Engineer: A leucine sits in a loop of our target, the bacterial protein GrpE, and the starting nanobody gathers several side chains around it.

Target: MTKKQSNNFEKDSVKAAGKKNPRGMADGQPSDQATSEDDVTREIESAEHEAQLHHDKLLRVMAEFENFKKRMQREKEGIVKYGNEKLLESLLPSLDDLDRVLDHVSPDASEEAKNIADGVELVRKSLLTALEKHELKEIPALGEKFDPTVHEAISVVDDDDLEPGTIVSVHRKGYWLADRLLRPVMVSVVKGE

Starting binder: QVQLQESGGGLVQAGGSLRVSCAASGRTSRIKIWAWFRQAPGKEREFLAAMDNTGNTAYGDSVRGRFTISRDYAKNSVDLQLDGLRPEDTAVYYCAAGDAKGAVTNINGYDYWGQGTQVTVSS

Structure prediction before any mutation:
């Protein structure tokens, strides 16, 4: 029963060292020793082959782990950079509403209404400043050349004095989220010939 | 009709900041776009910035990131914040206004002009 408990990995090797060689000289018979050396050599070569296979597998697993770490780092960077996309999209109509309020303030408005308009402008600026910390960027449009990758022309204006494709008015602001287009700018452009 | 008056110019050290203002009086309901230009001695007027009634802005390449146009509704004025000033920013700064017919950078597209305010940047 206790024989099944022989300790392979430490005590048997240590106890084998404590179990003295029973007095023999170290040599076996020359012929048996030569055969025994051939058997030991094959066992060593087999063990070295298995160790190499395990080493190669370890290297493959380490490479796969490094590739996984690189992929996870890229995914983490993407989440940090773009994770607020839907929230930001849902806020854009509110930014548009602030712009609409400001657009409706007449120069002839009461002093009270003008003071409220200044307050709305401060809120809009403060909100945009906060959103810029989260990579929201307003797309320039007024006076620029039309660029179909970031601008959407919703009307055309005749003007012989201007280069075709010049943006003359902005109807709805557009934004990037970092380097990604969140929505295009809606503009009027000078008619091409 | 519309009269524009600039103020806030003066002498400032290089690297400093200054705010110039443009107050409008008269029949200002015609104004759909505001702009700032500057003119250094011996040079043509240079477009700096514009703003329409909905807060859309345009900036000249030489001042993008350093100058900021803004509107003050209570004062019925348009301001230009001049940051990071350099000796080459020394010029007379002009306010302009007009309708928004695509004349943002073209001086001929503005109907009303102020008399200008001197900004001098010392080294």
């Amino acid at each position: 029963m206790t024989k099944k408990q022989s300790n392979n990995f430490e005590k048997d090797s240590v106890k084998a060292a404590g179990k003295k060689n029973p007095r023999g000289m170290a040599d076996g018979q020359p012929s048996d020793q030569a055969t025994s050396e051939d058997d030991v050599t094959r066992e060593i070569e087999s063990a070295e082959h298995e160790a190499q296979l395990h080493h190669d597998k370890l290297l493959r697993v380490m490479a796969e782990f490094e590739n996984f770490k690189k992929r996870m780092q890229r995914e983490k960077e993407g989440i940090v950079k773009y994770g607020n996309e839907k929230l930001l999209e849902s806020l854009l109509p509110s930014l548009d509403d602030l712009d609409r309020v400001l657009d409706h303030v007449s120069p002839d408005a009461s002093e009270e209404a003008k003071n409220i308009a200044d307050g709305v402008e401060l809120v809009r600026k403060s909100l945009l400043t906060a959103l810029e910390k989260h990579e929201l960027k307003e797309i320039p449009a007024l006076g620029e050349k039309f660029d179909p990758t970031v601008h959407e022309a919703i009307s055309v204006v005749d003007d012989d004095d201007l280069e075709p494709g010049t943006i003359v008015s902005v109807h709805r602001k557009g934004y990037w989220l970092a380097d990604r287009l969140l929505r295009p700018v809606m503009v009027s452009v000078v008619k091409g010939e | 009709q519309v009269q524009l008056q600039e103020s806030g110019g003066g002498l400032v050290q290089a690297g400093g900041s200054l705010r110039v203002s443009c107050a409008a009086s008269g029949r200002t309901s015609r104004i759909k776009i505001w702009a700032w230009f500057r003119q250094a001695p011996g040079k043509e007027r240079e477009f700096l910035a514009a703003m329409d009634n909905t807060g859309n802005t345009a900036y000249g390449d030489s001042v993008r990131g350093r100058f900021t146009i803004s509107r003050d509704y209570a004062k019925n004025s348009v301001d230009l914040q001049l940051d990071g000033l350099r000796p080459e920013d020394t010029a007379v700064y002009y306010c302009a206004a007009g309708d928004a017919k695509g004349a943002v950078t073209n001086i001929n597209g503005y109907d009303y002009w102020g008399q200008g305010t001197q900004v001098t940047v010392s080294s």

Analyst: That is target Leu142, touched by binder Asp52, Asn56 and Ala58 in CDR2 and Val104 in CDR3. Binder framework residue Tyr73 lies against a helical patch. All structures and binding effects here are computed, not measured.

Engineer: In the model, does the binder mutant T57V/V104I tighten or loosen the complex?

Analyst: Neither; predicted binding is about the same, so the start stays. Binder position 57 still only grazes target Leu142, while Ile104 adds contact with target Gly143 to no evident benefit.

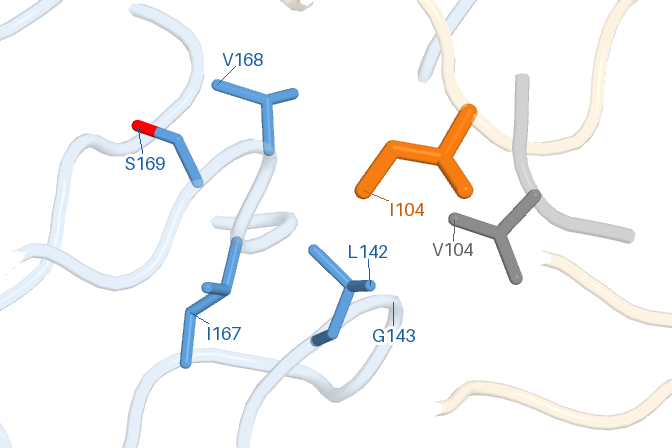
V104I near target Leu142 and Gly143, with the old side chain gray, the new one orange and target residues blue. These views use one predicted model apiece and draw its polar contacts as dashes; the text counts only contacts that most of the models share.

Engineer: Is A58P/A100V likely to harm binding?

Analyst: Yes, likely very harmful. Binder Ala58 rested on target Leu142 and Ala100 brushed target Val168; now no reliable pose emerges. Proline may distort CDR2, though either edit could be responsible.

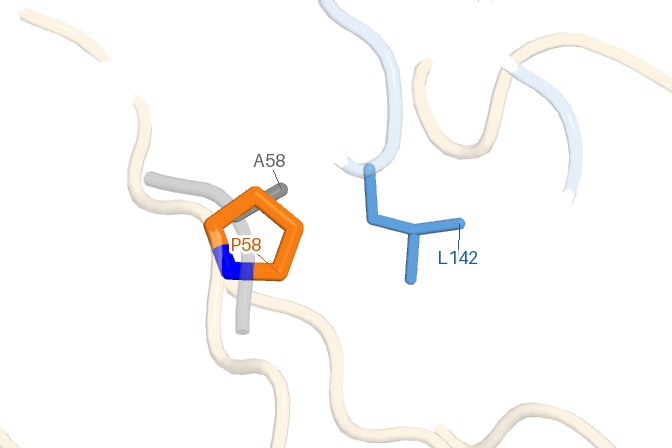
A58P beside target Leu142.

Engineer: Would N56I/V104S tighten or loosen the grip?

Analyst: Loosen it greatly, the model predicts. Both original side chains touched target Leu142, and the mutant cannot be placed confidently. Serine may offer that leucine too little nonpolar surface.

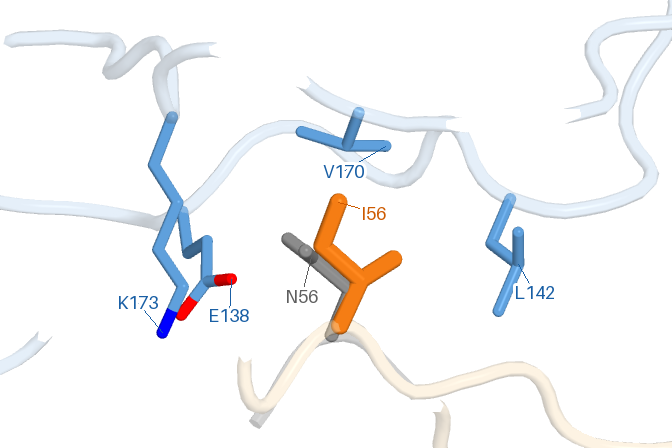
N56I laid onto the earlier pose, near target Leu142 and Val170.

Engineer: What does N56G/V104F do to the modelled complex?

Analyst: It loosens sharply, leaving no dependable pose. Glycine removes the side chain that met target Leu142 and Val170, while phenylalanine adds bulk; either might upset the fit.

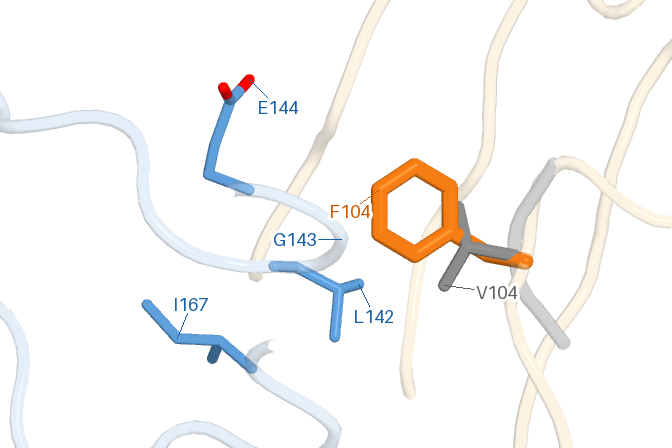
V104F laid onto the earlier pose, near target Leu142 and Gly143.

Engineer: Is N53H/V104Y likely to hurt?

Analyst: Yes, likely harmful. Binder position 53 goes from grazing target Asp103 to resting on it, and Tyr104 reaches target Gly143 as well as Leu142. These added contacts don't explain the decline.

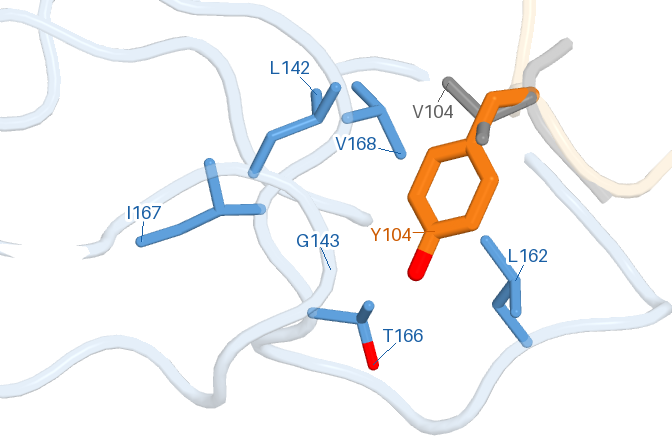
V104Y near target Leu142 and Gly143, with the old binder laid onto the new pose.

Engineer: Would N56W/A100S strengthen or weaken the hold?

Analyst: Weaken it greatly, in prediction. The binder's placement becomes uncertain. Tryptophan may be too large for the spot by target Leu142 and Val170, but the CDR3 edit could contribute.

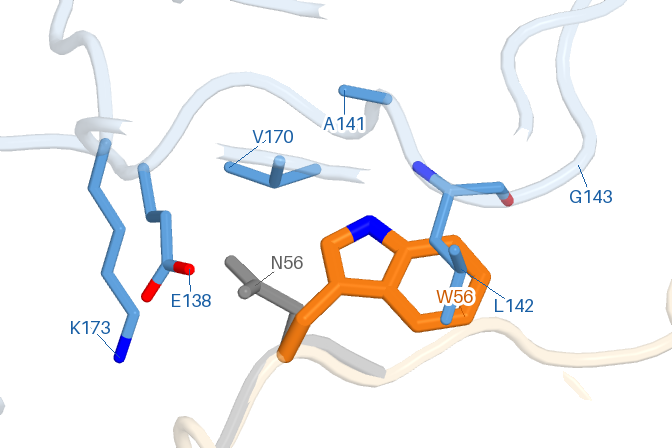
N56W laid onto the earlier pose, near target Leu142 and Val170.

Engineer: Does G55I/N56R tighten or loosen the computed complex?

Analyst: It loosens it severely, with no trustworthy pose. Binder Gly55 only skimmed target Lys173. Every mutant so far replacing binder Asn56 fares this way, suggesting its fit matters, though it never changes alone.

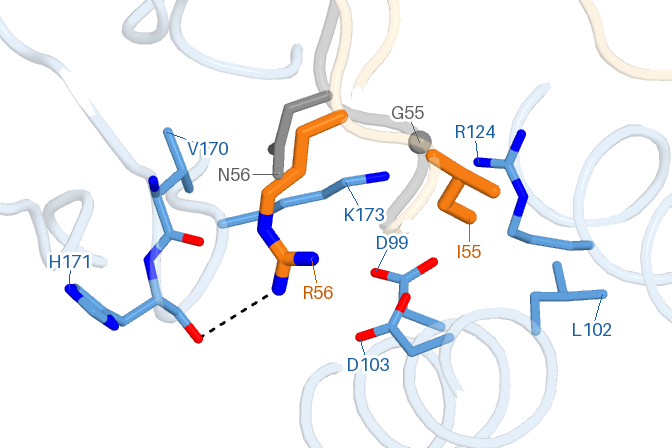
G55I/N56R near target Leu102, Val170 and Lys173.

Engineer: Is G55L/K101P likely to harm binding?

Analyst: No, likely beneficial, and it becomes the best design so far. Binder Leu55 reaches target Leu102, Glu121 and Arg124, plausibly burying nonpolar surface that glycine could not. Binder position 101, formerly without a steady partner, settles against target Val168 and Ser169. Either edit may help.

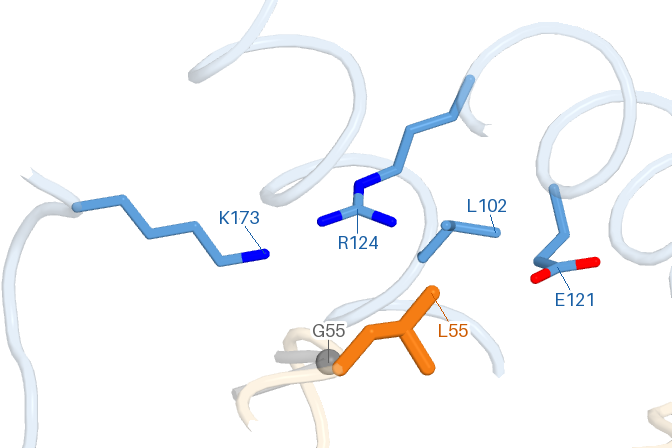
G55L among target Leu102, Glu121 and Arg124.

Engineer: On that background, would N53R/T105R tighten or loosen the grip?

Analyst: Tighten it, the model predicts, so both edits carry forward. Binder Arg53 turns a glancing contact into a salt bridge with target Asp103 and a hydrogen bond to its backbone. Binder Arg105, where threonine was unengaged, pairs with target Glu144 and bonds to the backbone of target Gly143. Positive charge seems to suit these acidic spots.

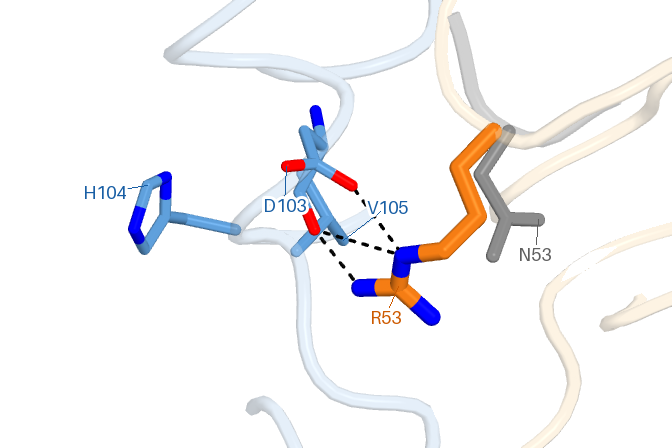
N53R beside target Asp103.

Engineer: Is the modelled complex tighter or looser with R53N/V104L?

Analyst: Looser than the best design so far. Restoring asparagine gives up the salt bridge and hydrogen bond to target Asp103. Binder Leu104 reaches target Val168 and CDR3 gains hydrogen bonds, apparently without making up the losses.

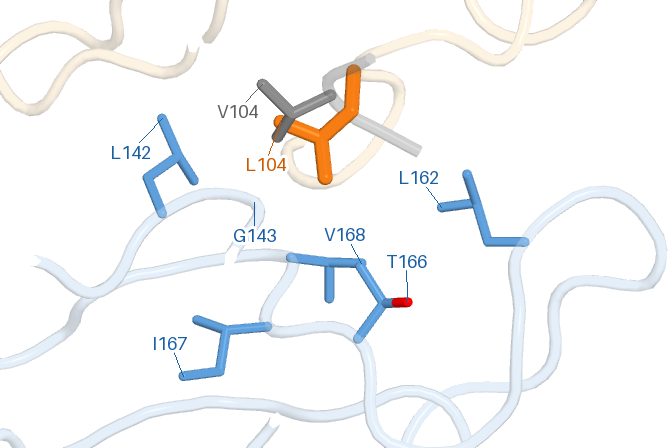
V104L near target Leu142, Gly143 and Val168.

Engineer: Is R53Y/L55Q likely to be damaging?

Analyst: Yes, binding is predicted to weaken. Binder Tyr53 hardly reaches target Asp103. Binder Gln55 hydrogen-bonds to that aspartate but leaves target Glu121; a neutral bond may be a poor substitute for the charge pair.

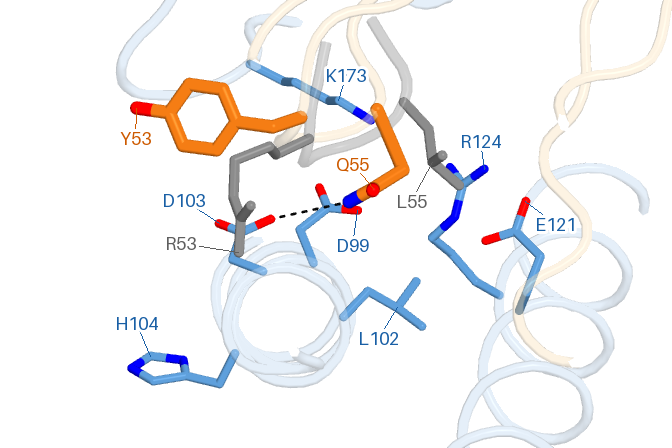
R53Y/L55Q near target Leu102, Asp103 and Glu121.

Engineer: Would R53H/T54D firm up or relax the grip?

Analyst: Relax it greatly, by prediction. The salt bridge to target Asp103 goes. Binder Thr54 lay against target Asp99 and Asp103, and its replacement puts a negative charge near the latter, probably causing repulsion.

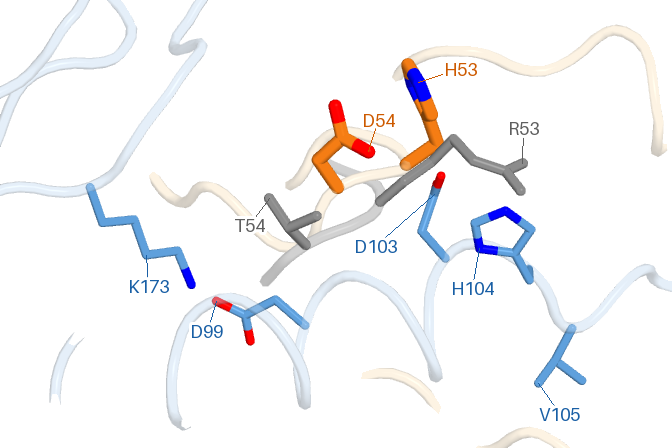
R53H/T54D near target Asp99 and Asp103.

Engineer: In the model, does S29Y/G102S tighten or loosen the complex?

Analyst: It loosens it substantially. In CDR1, Ser29 sat against target Pro107, which tyrosine only brushes. Binder position 102 stays marginal to target Leu162 and Val168, although losing glycine's flexibility might matter.

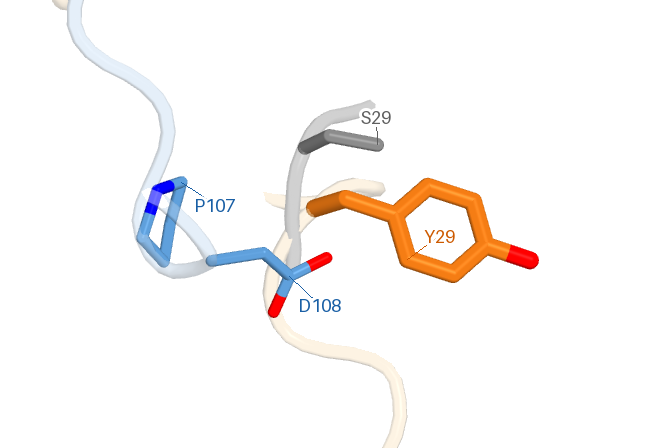
S29Y beside target Pro107 and Asp108.

Engineer: Is T54Y/V104M likely to impair binding?

Analyst: Yes, likely severely. Binder Tyr54 keeps the backbone bond to target Lys173 but loses target Asp99, while Met104 keeps valine's partners. Some packing elsewhere slips, so the extra bulk may shift the binder.

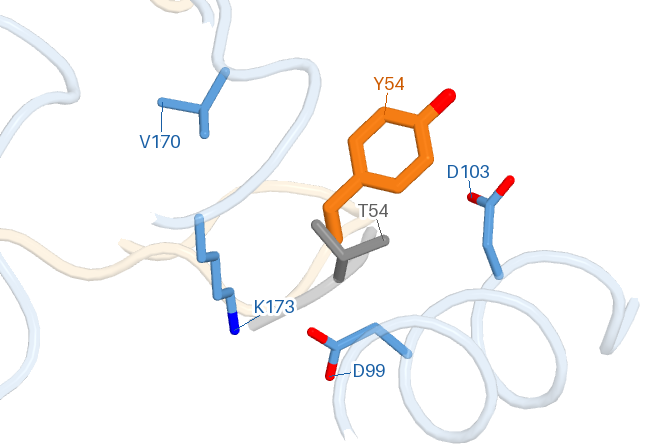
T54Y near target Asp99, Asp103 and Lys173.

Engineer: Would R53D/N56V tighten or loosen the hold?

Analyst: Loosen it greatly, and the prediction offers no credible pose. Aspartate probably repels target Asp103, and valine replaces the asparagine that touched target Leu142, Val170 and Lys173.

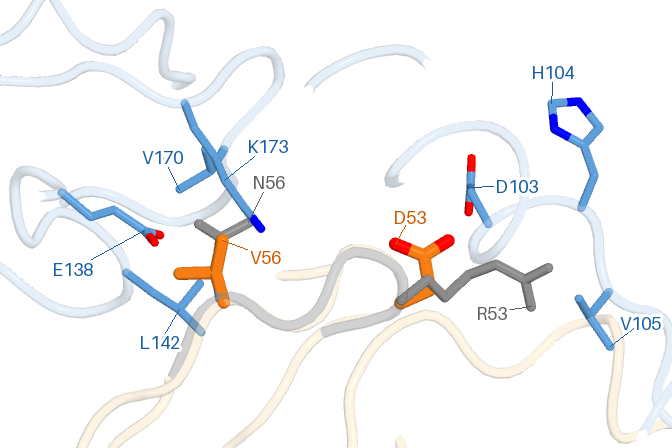
R53D/N56V laid onto the earlier pose, near target Asp103, Leu142 and Val170.

Engineer: How does the computed complex respond to T54E/A58V?

Analyst: It becomes far looser, with no settled arrangement. Glutamate brings negative charge toward target Asp99 and Asp103, and valine may crowd target Leu142 where alanine fitted.

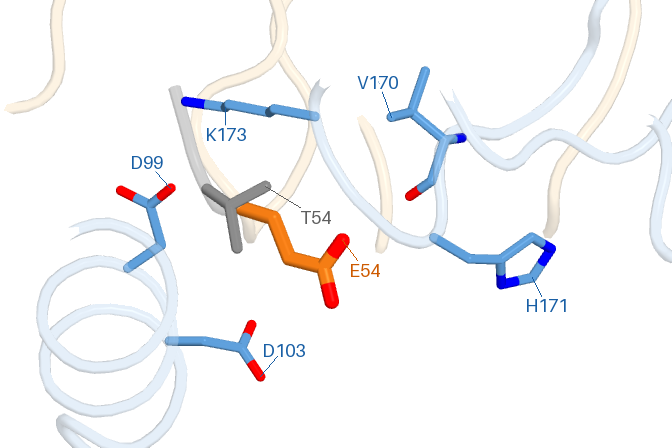
T54E near target Asp99 and Asp103.

Engineer: Is R53H/V104L likely to be harmful?

Analyst: Yes, likely very harmful. Binder His53 scarcely meets target Asp103, while Leu104 retains valine's contacts. The same leucine paired with asparagine cost less, suggesting histidine is the poorer substitute for arginine.

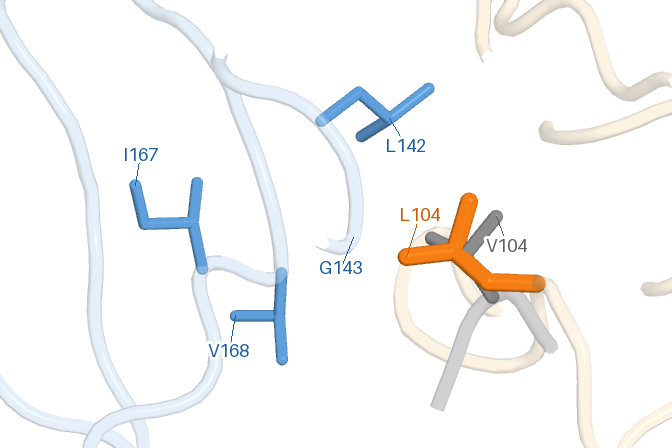
V104L beside target Leu142 and Gly143.

Engineer: Would G98M/A103E tighten or loosen the grip?

Analyst: Tighten it, the model predicts, and both edits are kept. Binder Glu103 retains alanine's contact with target Leu162, adds target Glu163 and hydrogen-bonds to its backbone. Binder Gly102 gains a backbone bond with target Val168. Binder Met98, like the glycine before it, has no steady target contact, though an indirect effect is possible.

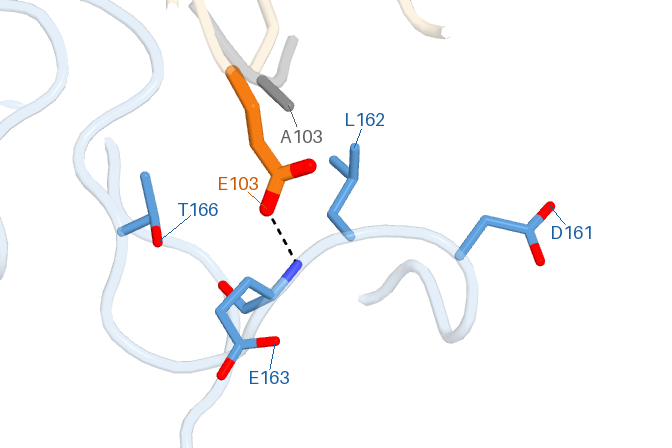
A103E beside target Leu162 and Glu163.

Engineer: Which design is best overall?

Analyst: The one carrying N53R/G55L/G98M/K101P/A103E/T105R. Its interface is confidently modelled, and its predicted binding is far better than the start's.

Final binder: QVQLQESGGGLVQAGGSLRVSCAASGRTSRIKIWAWFRQAPGKEREFLAAMDRTLNTAYGDSVRGRFTISRDYAKNSVDLQLDGLRPEDTAVYYCAAMDAPGEVRNINGYDYWGQGTQVTVSS

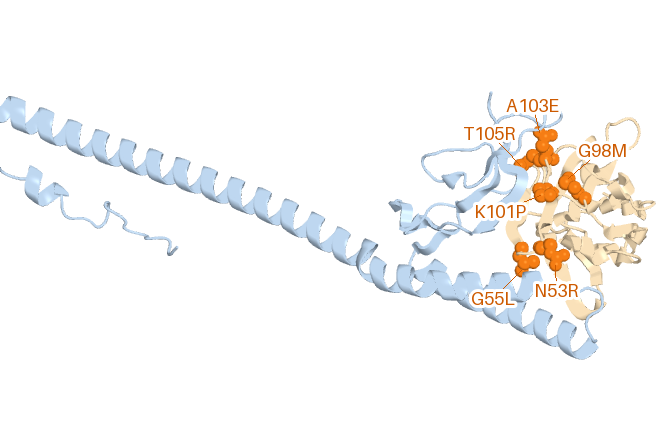
The final complex, target pale blue and binder pale orange, with side chains that differ from the start as orange spheres.

Engineer: What does this target want from a binder?

Analyst: The edits come in pairs, so individual preferences are inferences. In CDR2, the predictions favor a positive Arg53 against target Asp103, a small neutral Thr54 beside it, a nonpolar Leu55 on target Leu102, and Asn56 kept against target Leu142 and Val170.

In CDR3, they favor Pro101 and Gly102 along the target strand at Val168, Glu103 bonding to the backbone of target Glu163, a branched nonpolar Val104 on target Leu142, and Arg105 paired with target Glu144. The binder's aromatic Tyr73 covers the helical patch, and its small Ser29 meets target Pro107.

They disfavor acidic residues at binder positions 53 and 54, replacing Arg53 or Asn56, larger side chains at 29, 54 and 58, and aromatic rings at 104.